Designing a minibinder against a DUF2945 domain

A surface that mixes positive charge with exposed hydrocarbon poses a double problem: a binder must cover the greasy parts without stripping water from charged groups it cannot partner. The site on this DUF2945 domain-containing protein from Bdellovibrionota is such a surface, with arginines and lysines among hydrophobic side chains on strands, loops and a short helix. All structures here are models, and every effect on binding comes from computation rather than experiment.

Target sequence: MAAFKKNENVQWKYLGRPIYGKVEEVFFESITKTIKGKKITRNGSKEKPAYLVKSEAGNIALKLETELEKVMKSSAKTPRVFAKD

Starting binder, a 94-residue helical protein: GPSLKEILVDAVAYRVPFSKKVKRTIIEALGDKKLAKKLMKIINKHKEDNPQPSKEGLRRLARNLRRFVRKNAKKLSPEVRRQILEFIRIVENQ

Here is the predicted structure of the unmutated complex.
């Protein structure tokens, strides 16, 4: 059974920062997607599915289950220093 | 407020444009508007060239930032140099 469902809120890390997003699709086999001109492959399986995720900033990524976490904190937003212009 | 290192990490990690307030903070930290514009240009070009996270893109970003520090070493305070180098190391360790 997949640890995450379509539309579930998830998080992952990039450059030591929590990135928040949502599951768009779940794949129980190896999947290759072209994301903004680059081919990305994740070797999903029934035991460790792959996930297409969309960050709050709108970036699409392909992740293995081991790369995702349940949302640990409610704050899922751009740092305040960048939010105002 | 946030340190220069934290500003740079957030700019790359969250891919947000530099606000007027953040631009002023970077200019004040560097003490030089022209240098601040050059630094921000390197970050913005990375985001333009790499619409998705990429190890190759991060390697290139680190290389460009090291060149920036080397070329401007006499104009950068020791603290500013330290914070930019710390950011570079974070990028390189991805």

Each variant is made from, and compared with, the best design so far, called the incumbent. Edits always refer to the binder. Both chains have a tyrosine at position 14.

Variant 1. Q52E changes a loop glutamine that touches target Ile35, Lys36 and Asn59 and hydrogen-bonds to the Ile60 backbone; R67E changes a helix 4 residue with no steady target contact. Predicted binding is about the same, and the starting design remains the incumbent. Glu52 meets target Ile40, Ala61 and Leu62, bonding to the Leu62 backbone and forming a salt bridge with Arg42, while Glu67 makes no lasting contact. Lost packing on target Pro79 and Val81 may offset these gains.

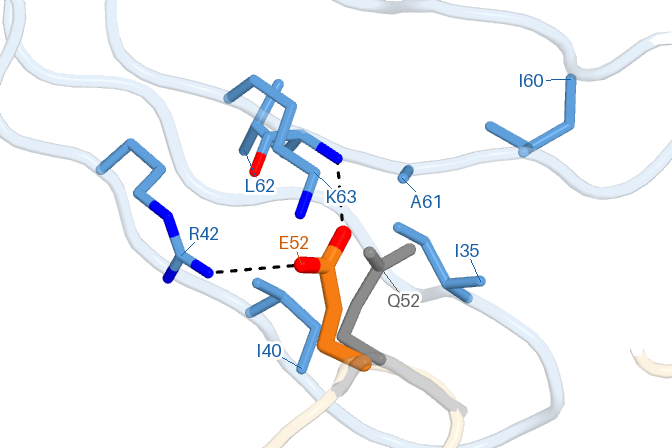
Q52E near target Ile40, Arg42 and Leu62, with the old binder laid onto the new pose, the old side chain gray, the new one orange and target residues blue. Only one of the repeated predictions is pictured each time, with dashes for its possible hydrogen bonds; the text follows the consensus of the predictions, so the two can differ.

Variant 2. Q52Y replaces the same glutamine, beside target Ile35, Lys36 and Asn59, with an aromatic residue. The predicted gain is large, and this becomes the incumbent. Tyr52 lies against target Ile35, Ile40 and Ala61 and hydrogen-bonds to the Leu62 backbone. Glu52 also bonds to that backbone, so the advantage probably comes from combining a polar anchor with a ring that covers hydrophobic surface.

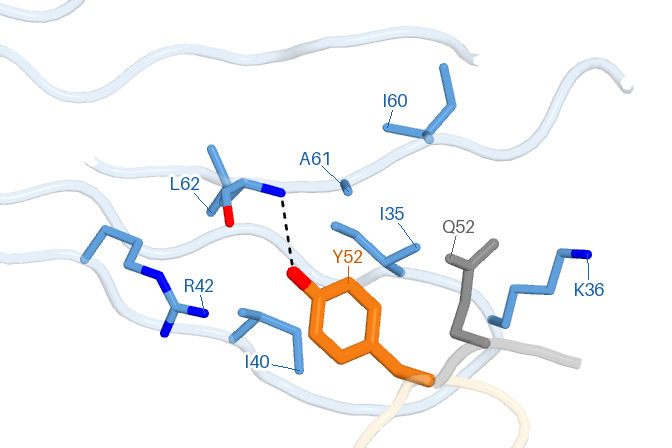
Q52Y among target Ile35, Ile40, Ala61 and Leu62.

Variant 3. V16T alters a loop valine that grazes target Val81 and Phe82, and V22D alters a helix 2 valine resting on Phe82. The pair is expected to enhance affinity, and both edits are carried forward. Thr16 sits more fully against Val81 and Phe82. Asp22 forms a salt bridge with target Arg80, as binder Asp10 now does too. Pairing that arginine plausibly helps, though this variant cannot separate the two edits.

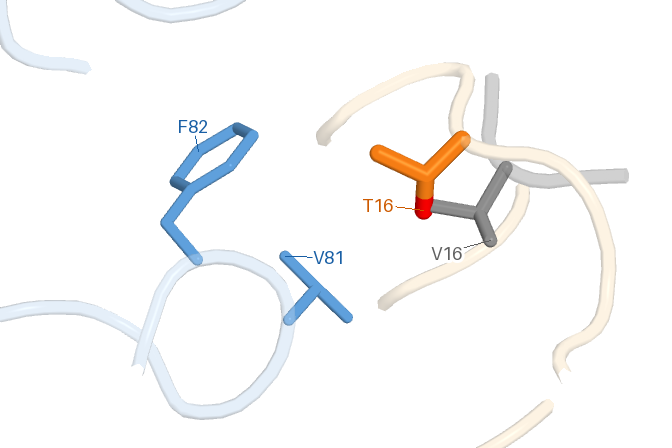
V16T beside target Val81 and Phe82.

Variant 4. R15K changes a loop arginine in marginal contact with target Asn59, and L58M changes a helix 4 leucine lying on target Tyr14. Predicted binding is weaker, so neither edit is kept. Lys15 still only brushes Asn59, whereas Met58 shifts to target Leu15. Binder Gln94 loses its contact with target Tyr14 and its hydrogen bond to the Leu15 backbone, suggesting that disturbing this patch is the cost.

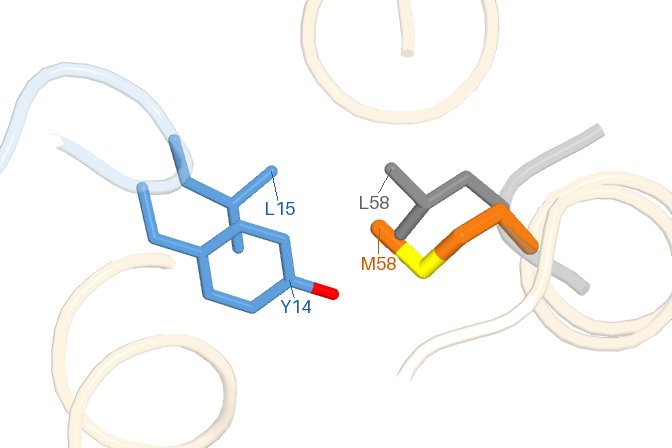
L58M with target Tyr14 and Leu15.

Variant 5. E6L replaces a helix 1 glutamate at the fringe of target Arg17 and Arg80, while L58R replaces the leucine on target Tyr14. Together they are predicted to be advantageous and enter the incumbent. Leu6 leans on Arg17, whose side chain offers a hydrocarbon stem as well as a charge. Arg58 keeps the packing on target Tyr14 and adds a hydrogen bond to it. Either contact, or both, could account for the gain.

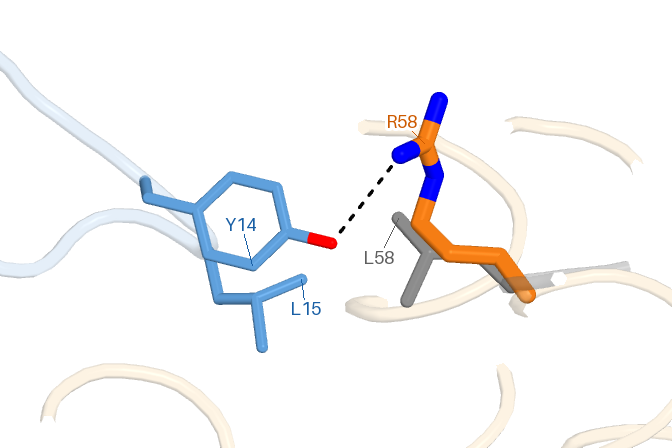
L58R with target Tyr14 and Leu15.

Variant 6. A13S changes a helix 1 alanine set against target Leu15 and Arg17; Y52R changes the tyrosine spanning target Ile35, Ile40 and Ala61. A large predicted loss follows, and the incumbent stands. The model finds no reliable binding arrangement, so new contacts cannot be read. Arginine may suit a hydrophobic patch flanked by positive residues poorly, but serine's added polarity could also be responsible.

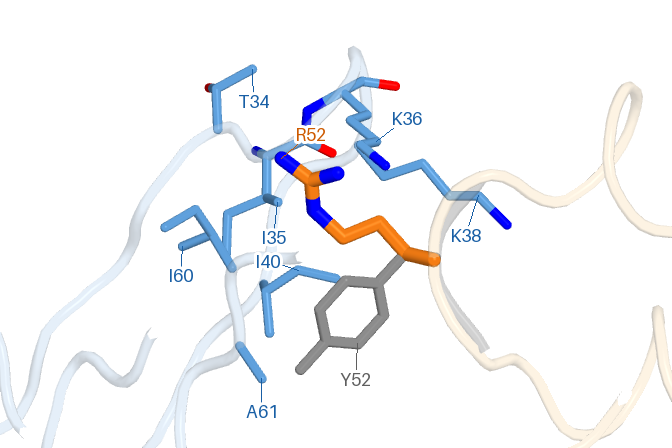
Y52R near target Ile35, Lys38 and Ile40, with the variant laid onto the earlier design's pose.

Variant 7. D10Y replaces the helix 1 aspartate that forms salt bridges with target Arg17 and Arg80 and touches Val81. It is predicted to be severely damaging and is dropped. Tyr10 rests on Arg80 and hydrogen-bonds to the target's Thr78 backbone, but both salt bridges vanish, along with binder Leu6's contact with Arg17. A bulky neutral ring apparently cannot stand in for a compact carboxylate here.

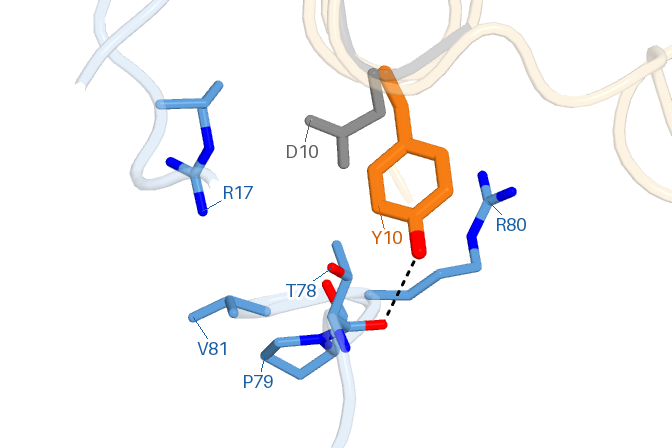
D10Y among target Arg17, Thr78, Arg80 and Val81.

Variant 8. I7E alters a helix 1 isoleucine that hardly reaches target Arg80, and Y52F removes the hydroxyl from the tyrosine bonded to the target's Leu62 backbone. Predicted binding is far weaker, and both edits are discarded. No dependable pose emerges. Losing the hydroxyl may remove an anchor, although a new charge at position 7 could equally upset the binder's own packing.

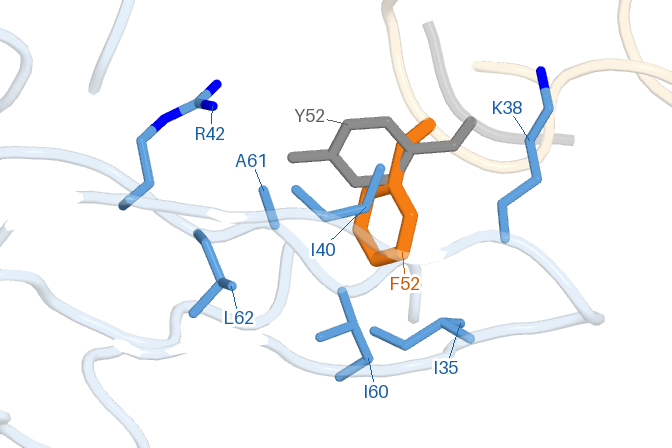
Y52F near target Ile35, Ile40, Ala61 and Leu62.

Variant 9. D10Y, at the aspartate between target Arg17 and Arg80, is combined with T16Y, at the threonine against target Val81 and Phe82. The combination is computed to be highly unfavorable, leaving the incumbent in place. Tyr10 hydrogen-bonds to Arg17 and touches target Pro79, while Tyr16 meets target Thr78 instead of Val81 and Phe82. Since D10Y alone gives a large predicted loss, the effect of T16Y remains uncertain.

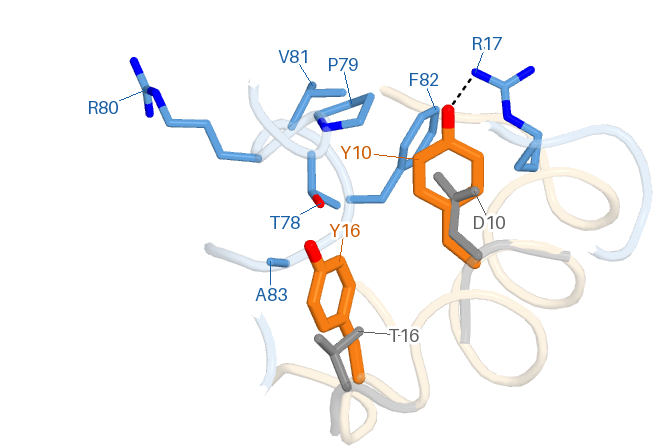
D10Y and T16Y near target Arg17, Thr78, Pro79 and Phe82.

Variant 10. V9I adds one carbon to a helix 1 valine in contact with target Arg17. The edit is predicted to be tolerated, with essentially no change, and is not adopted. Ile9 keeps the same partner, and binder Tyr52 picks up a contact with target Lys38. Position 9 seems to have room for the extra carbon but little use for it.

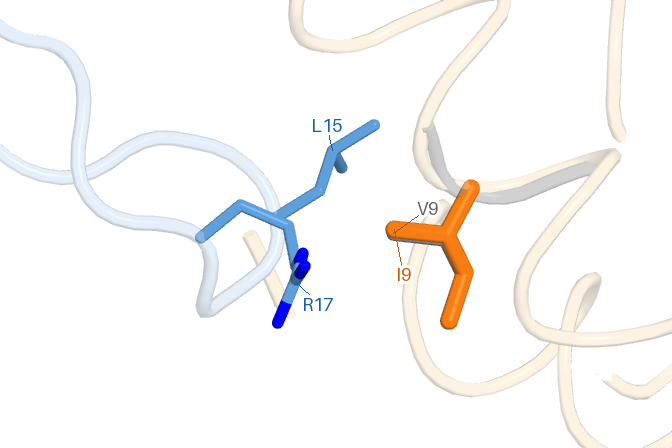
V9I beside target Leu15 and Arg17.

Variant 11. A13L enlarges the alanine against target Leu15 and Arg17. Y14V shrinks the neighboring helix 1 tyrosine, which touches target Arg17, Pro18, Ile19, Pro79, Val81 and Phe82 and hydrogen-bonds to the Pro18 backbone. These edits are expected to reduce affinity sharply and are set aside. The binder's placement becomes uncertain. Valine probably cannot span the tyrosine's surface, and leucine may crowd the alanine's space.

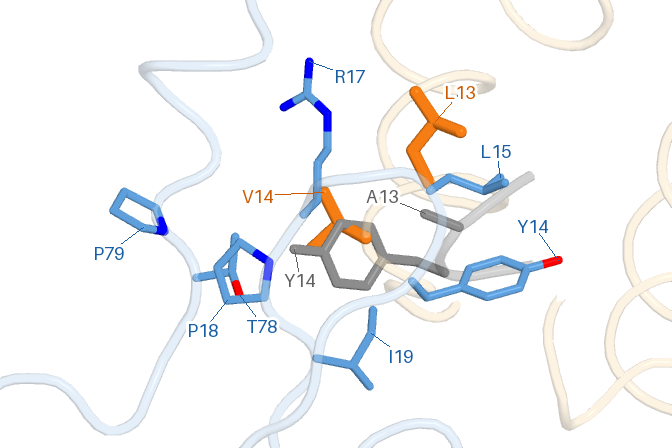
Y14V and A13L near target Leu15, Arg17, Pro18 and Ile19.

Variant 12. I7Q changes the isoleucine at the edge of target Arg80, and D10E lengthens the aspartate paired with target Arg17 and Arg80. The predicted loss is large, so the incumbent holds. Glu10 retains both salt bridges and the contact with target Val81, and Gln7 stays peripheral. Only binder Leu6's packing on Arg17 disappears, so the contacts do little to explain the size of the loss.

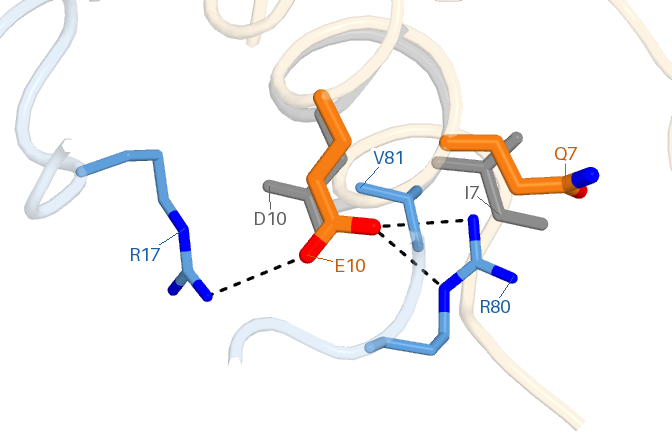
D10E and I7Q with target Arg17, Arg80 and Val81.

Variant 13. Y14Q replaces the binder tyrosine that reaches from target Pro18 and Ile19 to Phe82; V91H replaces a helix 5 valine just within reach of target Leu15. The pair is predicted to be very damaging and is not kept. The complex has no trustworthy pose. Glutamine can hydrogen-bond but lacks the ring's broad face, a plausible cause, though His91 may contribute.

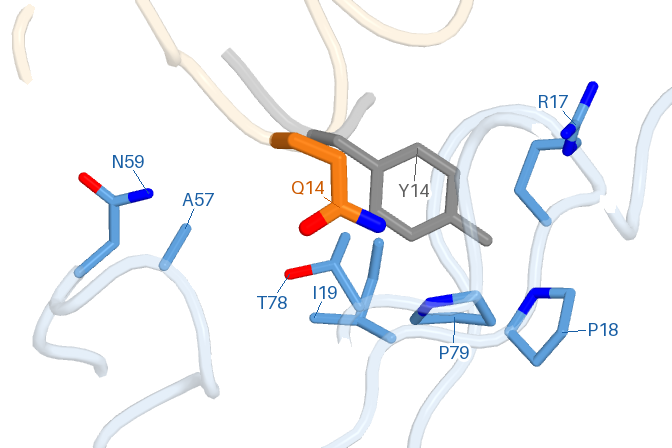
Y14Q near target Arg17, Pro18, Ile19 and Pro79.

Variant 14. I7V and V91E alter residues that only skim target Arg80 and Leu15, respectively. Predicted binding is much weaker, and the incumbent is unchanged. The model cannot place the binder with confidence. Such slight original contacts do not explain this; perhaps one or both residues support the binder's fold.

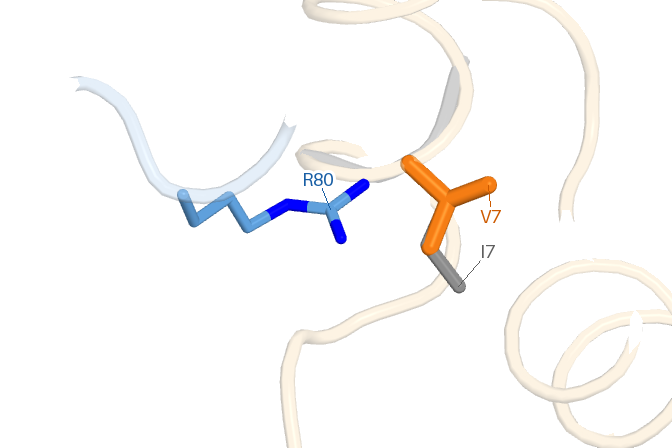
I7V near target Arg80, with the variant laid onto the earlier design's pose.

Variant 15. D22R reverses the charge of the helix 2 aspartate paired with target Arg80. This is expected to reduce affinity and is rejected. Arg22 finds no stable partner, and binder Pro2 and Asp10 also lose hold of Arg80. The acid at position 22 likely helps position that arginine for its other partners, whereas a positive charge would repel it.

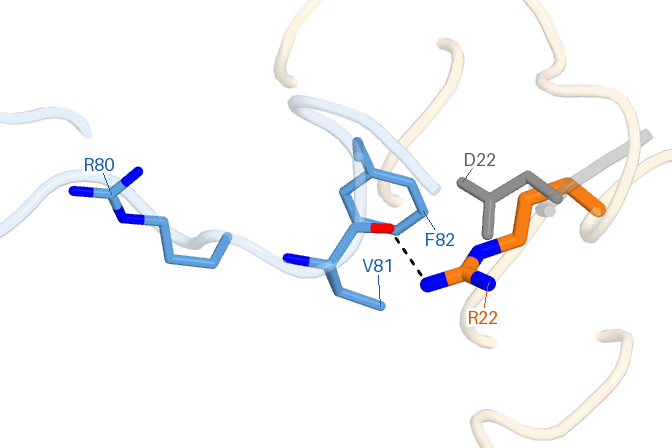
D22R near target Arg80, Val81 and Phe82.

Variant 16. Y52W enlarges the ring that covers target Ile35, Ile40 and Ala61 and bonds to the Leu62 backbone. The swap is computed to be unfavorable, and tyrosine stays. Trp52 extends its packing to target Ile60 and Leu62 but forms no backbone hydrogen bond. Wider coverage apparently does not repay the loss of that anchor.

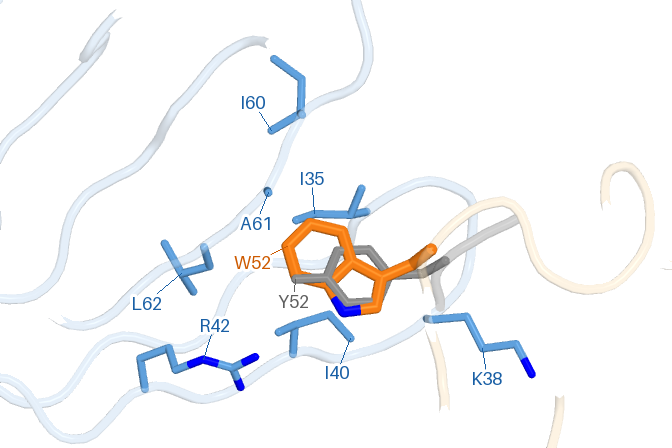
Y52W among target Ile35, Ile40, Ile60, Ala61 and Leu62.

Variant 17. A13I puts a branched side chain in place of the alanine against target Leu15 and Arg17, and I90V shortens a helix 5 isoleucine touching Leu15. The result is a large predicted loss, and neither edit is retained. No convincing pose is found. Crowding at position 13 would fit the serine and leucine variants too, but each includes a second edit.

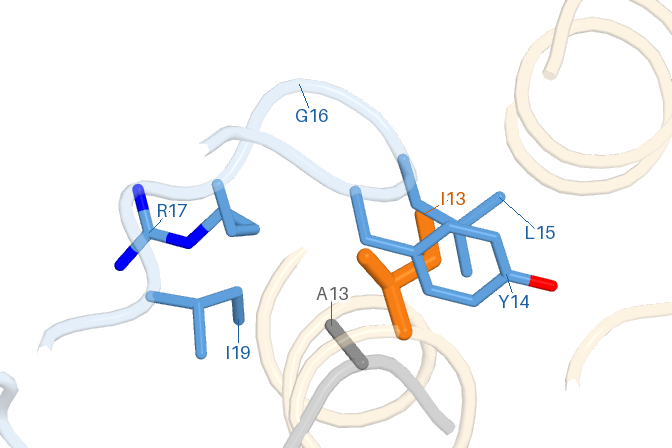
A13I near target Leu15, Gly16 and Arg17, with the variant laid onto the earlier design's pose.

The best design overall is variant 5, which carries E6L, V16T, V22D, Q52Y and L58R. Its interface is modelled with confidence, and its predicted binding is far stronger than that of the starting design.

Final sequence: GPSLKLILVDAVAYRTPFSKKDKRTIIEALGDKKLAKKLMKIINKHKEDNPYPSKEGRRRLARNLRRFVRKNAKKLSPEVRRQILEFIRIVENQ

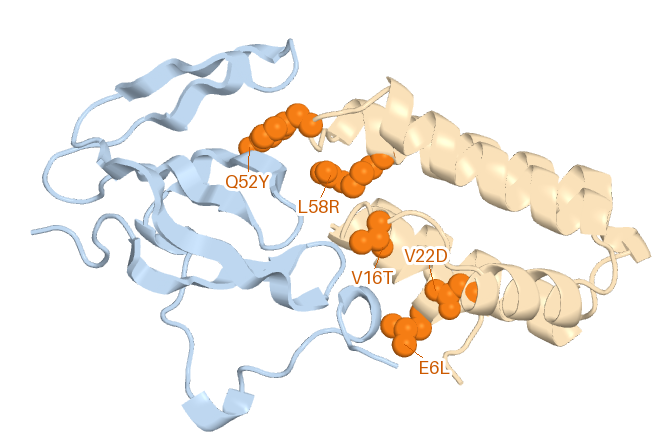
The whole final complex, with the target pale blue, the binder pale orange and side chains that differ from the start as orange spheres.

For this target, the predictions favor tyrosine at binder position 52, covering target Ile35, Ile40 and Ala61 while bonding to the Leu62 backbone. They also favor aspartates at binder positions 10 and 22, the first bridging target Arg17 and Arg80 and the second sharing Arg80. Single edits support these three choices.

Paired edits give less certain support to binder Tyr14 across target Pro18, Ile19 and Phe82, a small alanine at position 13, leucine at 6 along target Arg17, threonine at 16 against target Val81 and Phe82, and arginine at 58 on target Tyr14. Position 9 accepts valine or isoleucine.

The predictions argue against positive charge at binder position 22, an aromatic ring at 10 and tryptophan at 52. More tentatively, they discourage shrinking binder Tyr14, enlarging Ala13, or replacing the hydrophobic Ile7, Ile90 and Val91, even where these make little contact with the target.